# Mutating a helical minibinder against UPF0235 protein RB8260

A glutamate lying close to an arginine and to small nonpolar side chains marked the site examined on the strands of UPF0235 protein RB8260, from Rhodopirellula. The binder was a helical miniprotein of 77 residues.

Target sequence: MMSEPGAGLDRQCDGLTWRFRVRVTPKAKKASVGGLHDGALKVSVHTVPEDGKANKAVIASLAKWLRVSKGRVAIVAGETSRLKTIVVEFKSQDEMNTADAKLKKELS

Starting binder sequence: SSYKLRALRIEFRMLMRQVNRAIRRAKSAARRRRARKLKRALRQLRRQARKNPKNIDFKKVRRLLRKIRRKVRRVQQ

This is the structural model for those sequences.
Amino acid sequence: MMSEPGAGLDRQCDGLTWRFRVRVTPKAKKASVGGLHDGALKVSVHTVPEDGKANKAVIASLAKWLRVSKGRVAIVAGETSRLKTIVVEFKSQDEMNTADAKLKKELS
Amino acid sequence: SSYKLRALRIEFRMLMRQVNRAIRRAKSAARRRRARKLKRALRQLRRQARKNPKNIDFKKVRRLLRKIRRKVRRVQQ
């Protein structure tokens, strides 16, 4: 089962790697990660959308939220779109399980 | 940019693991041969990207990665 109905986030899991979509709101009053829109994780960032600044902020916000290093988070599609495809590569099963528990707790 | 190169590294690793699984789990010699051909194509793409890391055509490489990924999924079906 690559997607779990209880979490609501559409994600593909392969070993220690997640692939999922985020919907980004730039220039937000509050930076945040949470909530769902059409199966995509909502991410709000303070930064403007231009010059890759929003992309760097999205990566940093997701890394902090999932408690993984920034080097493990990548945007693989939608660099110039508010709808982006994210890949996260966890270093261990324990790290992935912790992130999974957070995702289920906060997106239920 | 550094995040694009990081993304390619993750995608190459992920797809390499997937194609290795397709080889191991192939239900026929024909499927295994197709999976091995895809592994060679993936290795060749990775080698070409590594030759000139400062001048990577990210859009082209990602397009080719997506094509290989689709073919690997078909072999696994």

In each round, a script applied one or more mutations to the best design so far, called the current lead. All structures and binding outcomes described here came from computational prediction, and none was measured.

## Round 1: I10Q and R73D

The mutations replaced Ile10 in the binder's first helix and Arg73 in its third. Neither had assignable contacts, because the starting design could not be placed reliably on the target. The variant was a poorer predicted binder. It also lacked a dependable pose, so contacts could not explain the decline.

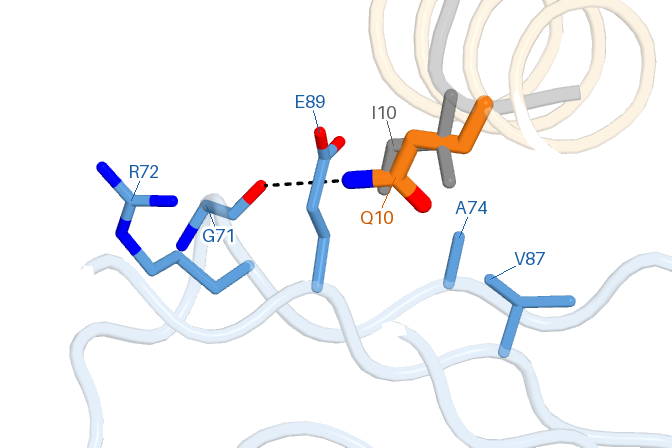
I10Q near target Ala74, Val87 and Glu89, with the old side chain in gray, the new one in orange and target residues in blue. Here and below, any dashes link polar atoms that lie close in one sampled model; only those that persist from model to model count as bonds in the text.

## Round 2: Y3Q

Binder Tyr3, whose contacts were likewise undefined, became glutamine. Predicted binding was about the same. The placement remained uncertain, and the starting design stayed the current lead.

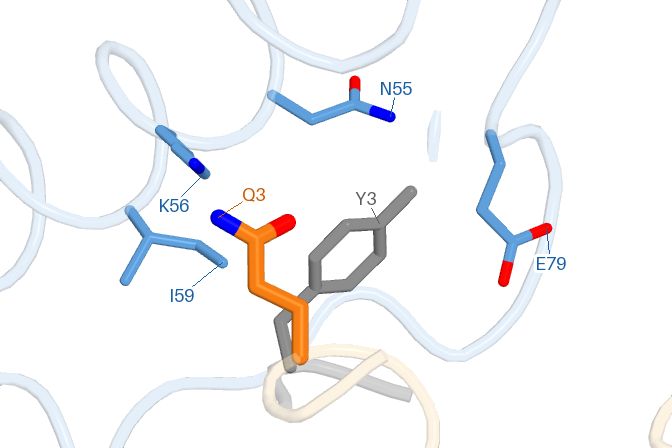
Y3Q with target Asn55, Lys56, Ile59 and Glu79.

## Round 3: M14V, Q18S, I56L and R62K

This round changed binder Met14 and Gln18 in the first helix, Ile56 in a loop and Arg62 in the third helix, none with known partners. The combination was expected to help and became the current lead.

A defined pose emerged. Binder Val14 rested against target Thr17 and Glu89, and Ser18 hydrogen-bonded to target Asp14. Binder Lys62 formed a hydrogen bond to the backbone of target Val76 and a salt bridge with Glu79, while Leu56 made no lasting contact. Anchoring by both helices may have settled the pose, but no single mutation could be credited.

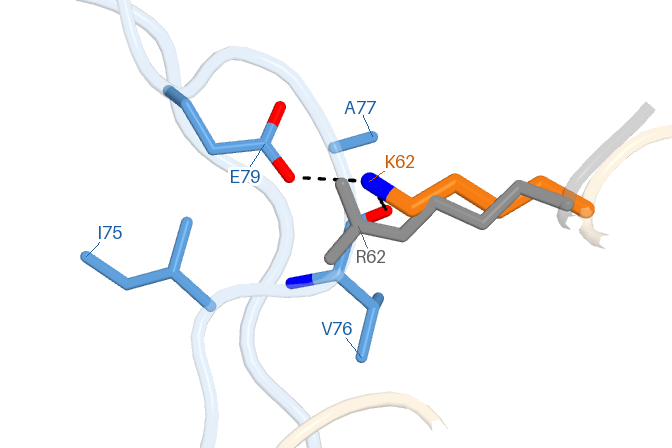
R62K beside target Ile75, Val76, Ala77 and Glu79.

## Round 4: E11D and R21Q

Binder Glu11 had formed a salt bridge with target Arg19 and lain against Val76, while binder Arg21 had paired with target Asp14. With the first shortened and the second neutralized, the design was predicted to bind worse. It had no reliable pose, possibly because both charge pairs were disturbed at once.

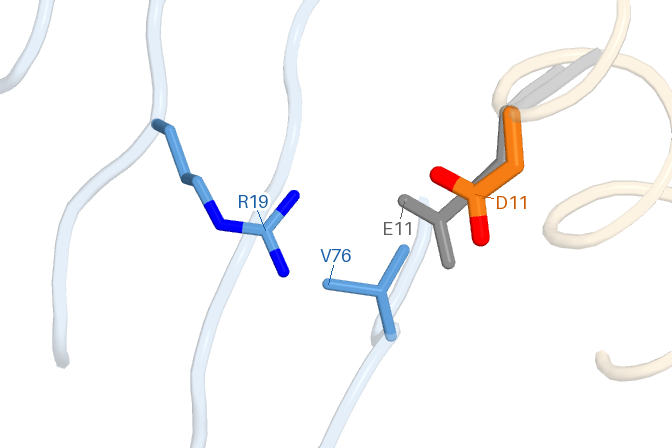
E11D with target Arg19 and Val76.

## Round 5: R6H

Histidine replaced binder Arg6, which had only grazed target Ile59 and Gly71. The result was a better predicted binder, and the mutation was kept. His6 lay against target Gly71 and hydrogen-bonded to the backbone of Gly71 and Val73. A compact polar ring probably suited this exposed backbone better than a long, flexible arginine.

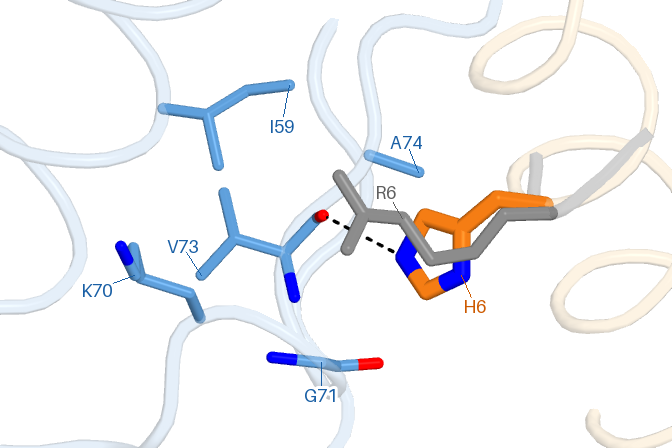
R6H near target Ile59, Gly71 and Val73.

## Round 6: A7F

Binder Ala7, in light contact with target Ala74, Ile75 and Val76, was enlarged to phenylalanine. The mutation was expected to hurt. The binder could no longer be placed with confidence, suggesting too little room for a ring against this strand.

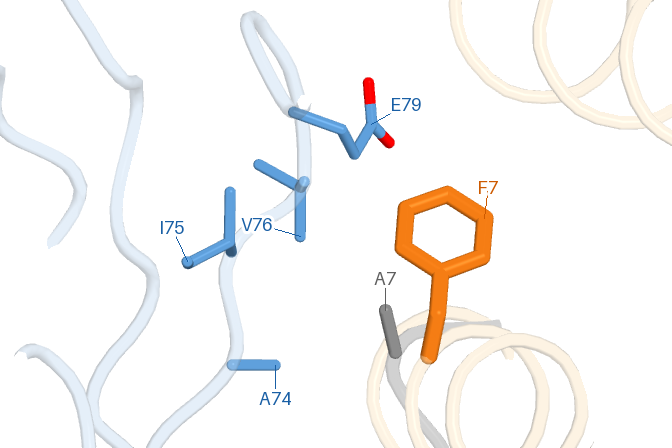
A7F alongside target Ala74, Ile75, Val76 and Glu79.

## Round 7: I10L and V14N

Binder Ile10 had packed against target Arg72 and Ala74, and binder Val14 against target Thr17 and Glu89. With leucine and asparagine in their places, the design was predicted to bind far worse. No dependable pose remained. A polar amide may have been costly at a packed position, although this round alone could not separate the mutations.

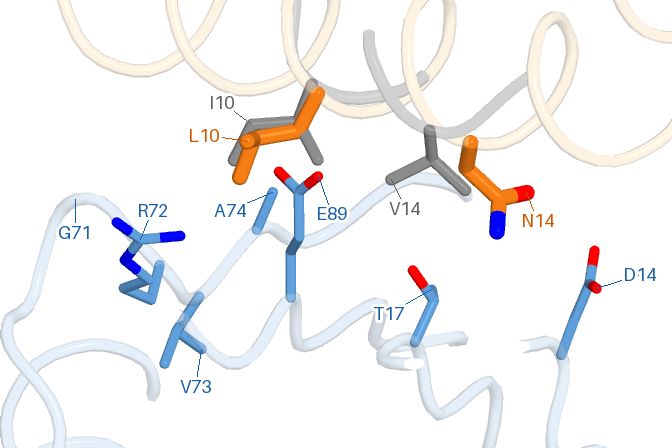
I10L and V14N with target Thr17, Arg72, Ala74 and Glu89.

## Round 8: K4L, E11M, R13M and R73Q

Four charged binder residues became neutral. Glu11 and Arg13 had formed salt bridges with target Arg19 and Glu89, respectively, Arg73 had touched target Met1, and Lys4 had had no regular partner. Together the mutations gave a poorer predicted binder.

The methionines still packed against target Val76 and Glu89 but could not form salt bridges. Binder Leu4 reached target Glu79 and binder Tyr3 met target Asn55, whereas Gln73 made no steady contact and Arg21 lost its packing on target Asp14. The added contacts apparently did not make up for the missing charge pairs.

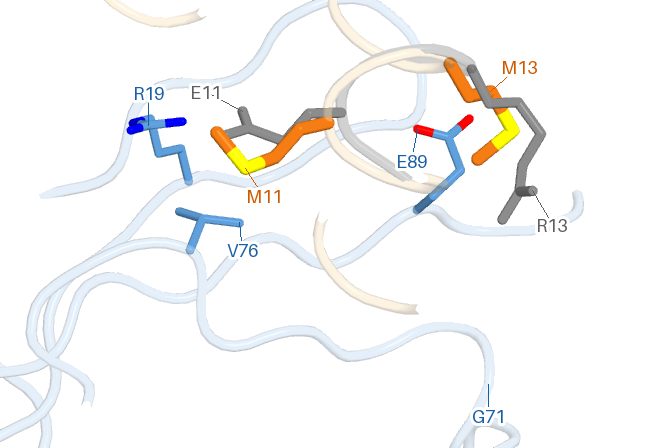
E11M and R13M with target Arg19, Gly71, Val76 and Glu89.

## Round 9: K4R and R21L

Binder Lys4, without a steady partner, became arginine, and Arg21, paired with target Asp14, became leucine. This pair of mutations was expected to hurt. Neither new side chain engaged the target consistently. Binder His6 and Ile10 gained packing on target Ala74 and Val73, respectively, but the lost salt bridge probably mattered more.

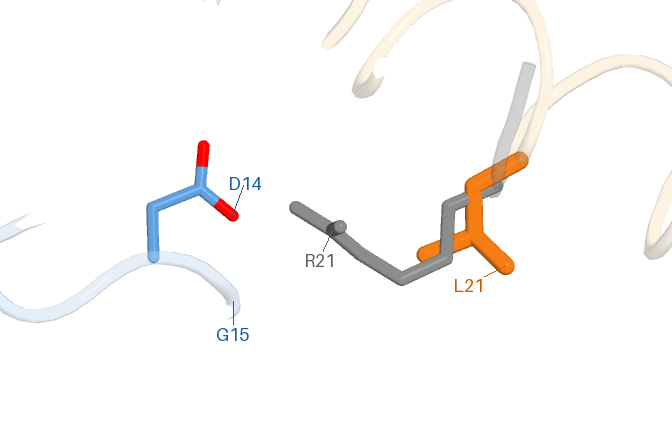
R21L near target Asp14 and Gly15.

## Round 10: I10L

Binder Ile10, lying against target Arg72 and Ala74, was changed to leucine on its own. The design was predicted to bind far better and became the current lead.

Leu10 settled onto target Val73, Ala74, Val87 and Glu89. Elsewhere, binder Arg17 gained packing on target Glu89, and binder Arg73 left target Met1. Leucine branches one carbon farther from the backbone than isoleucine, which likely fitted this largely nonpolar patch better. The result also implicated V14N in round 7, since that mutation was the only difference between the two variants.

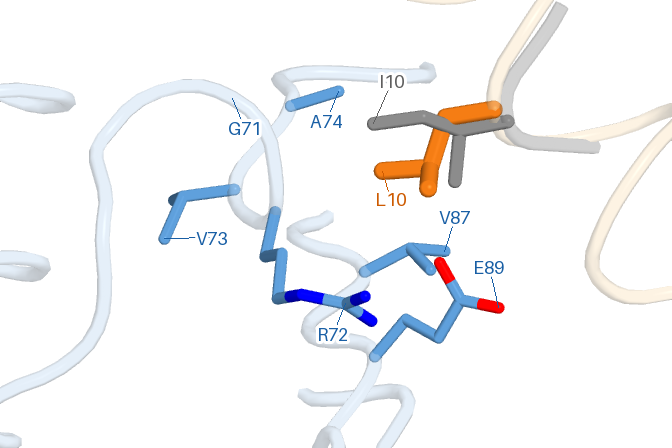
I10L among target Arg72, Val73, Ala74, Val87 and Glu89.

## Round 11: E11S, R13Q, R17Q and Q76I

Binder Glu11 had paired with target Arg19, and binder Arg13 and Arg17 with target Glu89, although Arg17 also lay near the like charge of target Arg72. Binder Gln76 had merely brushed target Asp14. Replacing all four produced a far poorer predicted binder. Its placement became uncertain, plausibly because several salt bridges were removed together.

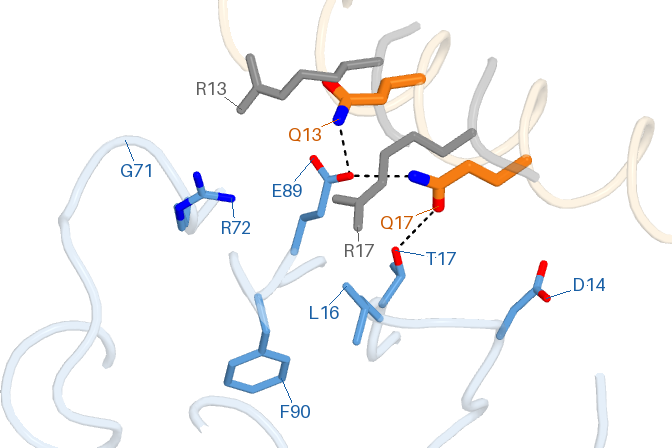
R17Q and R13Q with target Gly71, Arg72, Glu89 and Phe90.

## Round 12: L10N

Asparagine replaced binder Leu10, which had covered target Val73, Ala74, Val87 and Glu89. The mutation was expected to hurt greatly.

The pose shifted, and Asn10 hydrogen-bonded to the backbone of target Lys70 and Val73. Binder His6 lost its packing on target Gly71 and its bond to Val73, and binder Tyr3 left target Glu79. Binder Val14 moved onto target Arg72 and Ala74, while Glu11 approached the like charge of target Glu79. Asparagine resembles leucine in size, so its polarity was the likely cause.

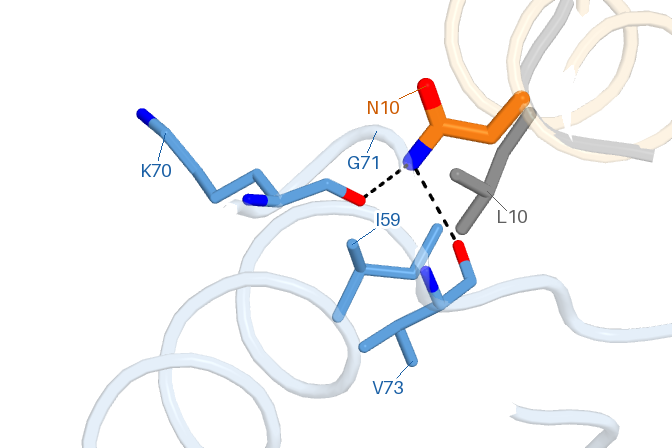
L10N, with the old binder laid onto the new pose, near target Ile59, Lys70, Gly71 and Val73.

## Round 13: R21H and R69Y

Binder Arg21 had formed a salt bridge with target Asp14, while binder Arg69 had rested against target Arg19 despite their shared charge. The variant carrying histidine and tyrosine was predicted to bind far worse.

His21 scarcely reached Asp14. Tyr69 stayed against Arg19 and hydrogen-bonded to target Gln12, and binder Leu10 added contact with target Arg72. However, binder Glu11 lost its salt bridge to Arg19, and binder Tyr3 left target Glu79. The broken charge pairs may have outweighed the gains.

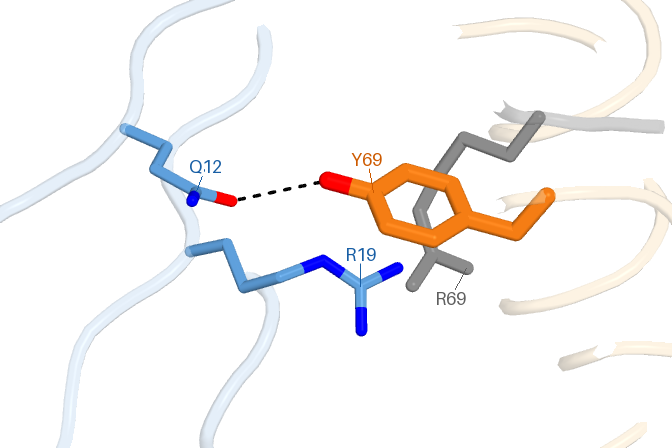
R69Y with target Gln12 and Arg19.

## Round 14: R21T

Only binder Arg21, the partner of target Asp14, was mutated. Threonine there made a poorer predicted binder. Thr21 held no lasting contact, although binder Arg73 returned to target Met1. This isolated change suggested that position 21 needed arginine's reach and positive charge to engage Asp14.

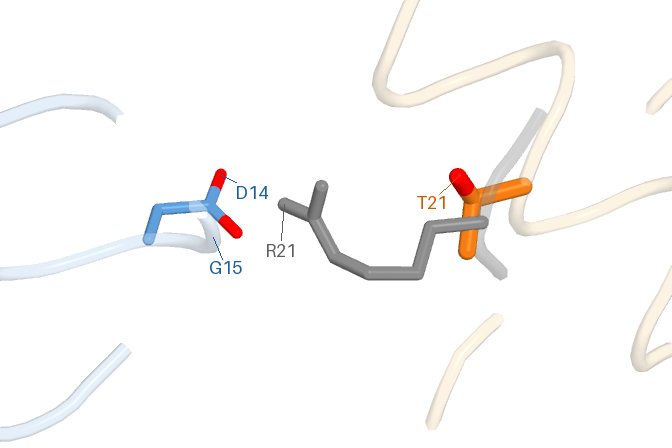
R21T near target Asp14 and Gly15.

## Round 15: E11D and R17Y

Binder Glu11, which had contacted target Arg19 and Val76, became aspartate, and Arg17, paired with target Glu89 near Arg72, became tyrosine. These mutations were expected to hurt severely. No trustworthy pose was found. Any relief of repulsion from Arg72 was presumably small beside the disruption of salt bridges.

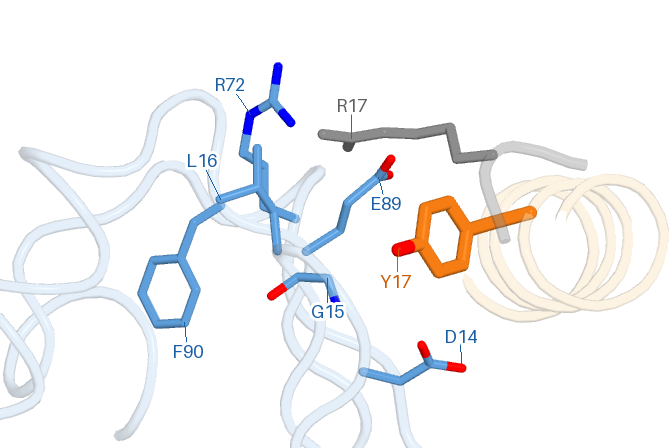
R17Y with target Asp14, Arg72, Glu89 and Phe90.

## Round 16: E11N and R21L

Neutral residues replaced binder Glu11 and Arg21, the partners of target Arg19 and Asp14. The outcome was a far poorer predicted binder. As in round 4, the pose became unreliable, consistent with these charges helping to hold the first helix in register.

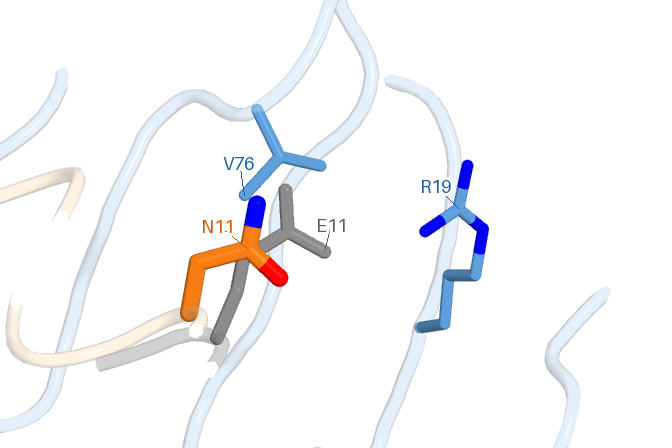
E11N beside target Arg19 and Val76.

## Round 17: Y3Q and R73Q

Glutamine replaced both binder Tyr3, which had leaned on target Glu79, and binder Arg73, which had only skimmed target Asp14. The design was predicted to bind better and became the current lead.

Gln3 lightly touched target Gly52, Asn55 and Lys56, and Gln73 packed against target Met1. These modest contacts did not clearly explain the gain. Y3Q had made no appreciable difference in round 2, so the benefit could have come from R73Q, from Y3Q acting within an established interface, or from both.

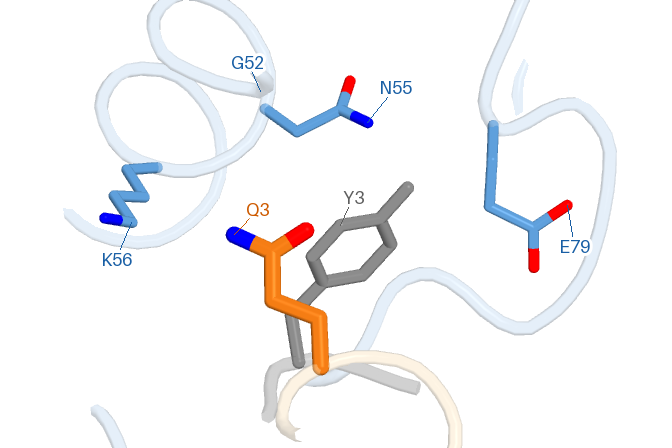
Y3Q with target Gly52, Asn55, Lys56 and Glu79.

## Round 18: V72T

Binder Val72, in the third helix and without a regular target contact, became threonine. Predicted binding was essentially unchanged, and the mutation was not kept. Thr72 also found no steady partner, which probably explained why the similarly shaped residue was tolerated.

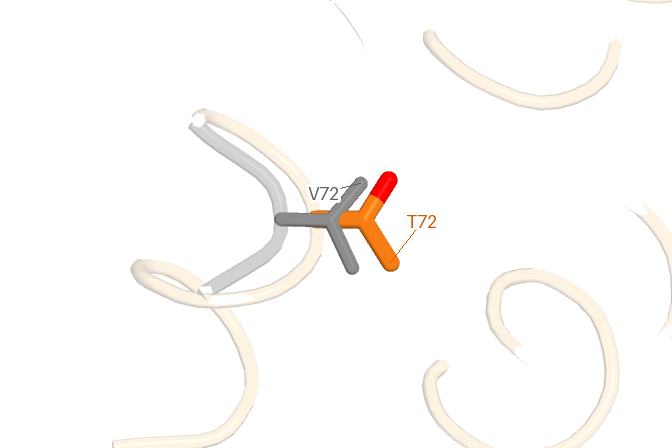
V72T, with no target residue close enough to be drawn.

## Round 19: S18N and R25N

Asparagine replaced binder Ser18, which had hydrogen-bonded to target Asp14, and Arg25, which had made no persistent contact. The mutations were expected to help, and both were retained.

Asn18 packed against Asp14 and hydrogen-bonded to its backbone, while binder Arg21 gained contact with target Gly15. Asn25 had no steady partner. A closer fit around Asp14 was a plausible reason, although neither mutation was tested alone.

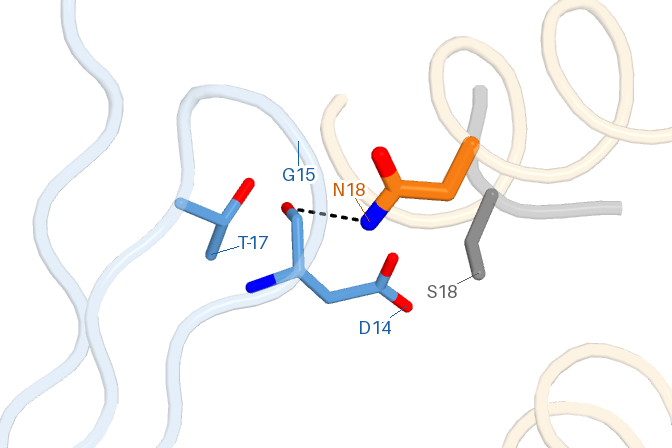
S18N beside target Asp14, Gly15 and Thr17.

## The final design

The design from round 19 was the best overall. It carried Y3Q, R6H, I10L, M14V, Q18N, R25N, I56L, R62K and R73Q, had a confidently modelled interface, and was predicted to bind far better than the start.

Final binder sequence: SSQKLHALRLEFRVLMRNVNRAIRNAKSAARRRRARKLKRALRQLRRQARKNPKNLDFKKVKRLLRKIRRKVQRVQQ

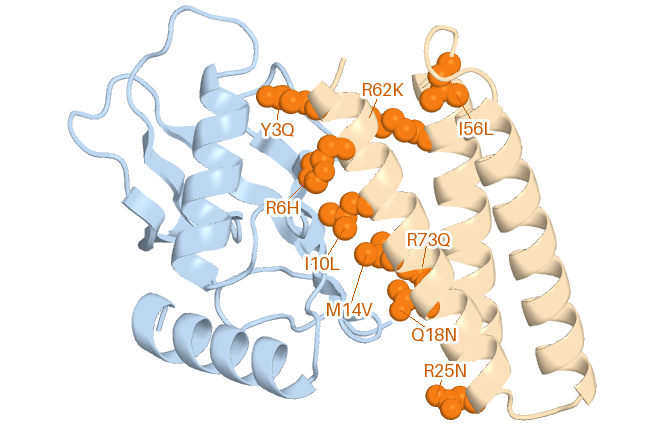
The whole final complex, with the target in pale blue, the binder in pale orange and side chains that differ from the start as orange spheres.

## What the predictions favored for this target

The predictions favored a helix laid against the target's strands, with a nonpolar center and charged flanks. The clearest preference was for leucine at binder position 10, which finally contacted target Arg72, Val73, Ala74, Val87 and Glu89. Beside it, binder Val14 packed against target Thr17 and Glu89.

Around this center, binder Glu11 paired with target Arg19, binder Arg13 and Arg17 with target Glu89, and binder Arg21 with target Asp14. Among these, only Arg21 was tested alone, although every variant lacking Glu11 was a poorer predicted binder. From the third helix, Lys62 engaged target Glu79 and the Val76 backbone, while Arg69 lay against target Arg19 despite the like charge.

Polar side chains that reached the target backbone were favored at the ends of the interface. Binder His6 bonded to target Val73 and was supported by a single mutation. Binder Gln3 and Asn18, bonded to target Gly52 and Asp14, were favored only in combined changes.

The predictions argued against polar residues at binder positions 10 and 14, a bulky ring in place of Ala7, and shortening or neutralizing the side chains that formed the salt bridges.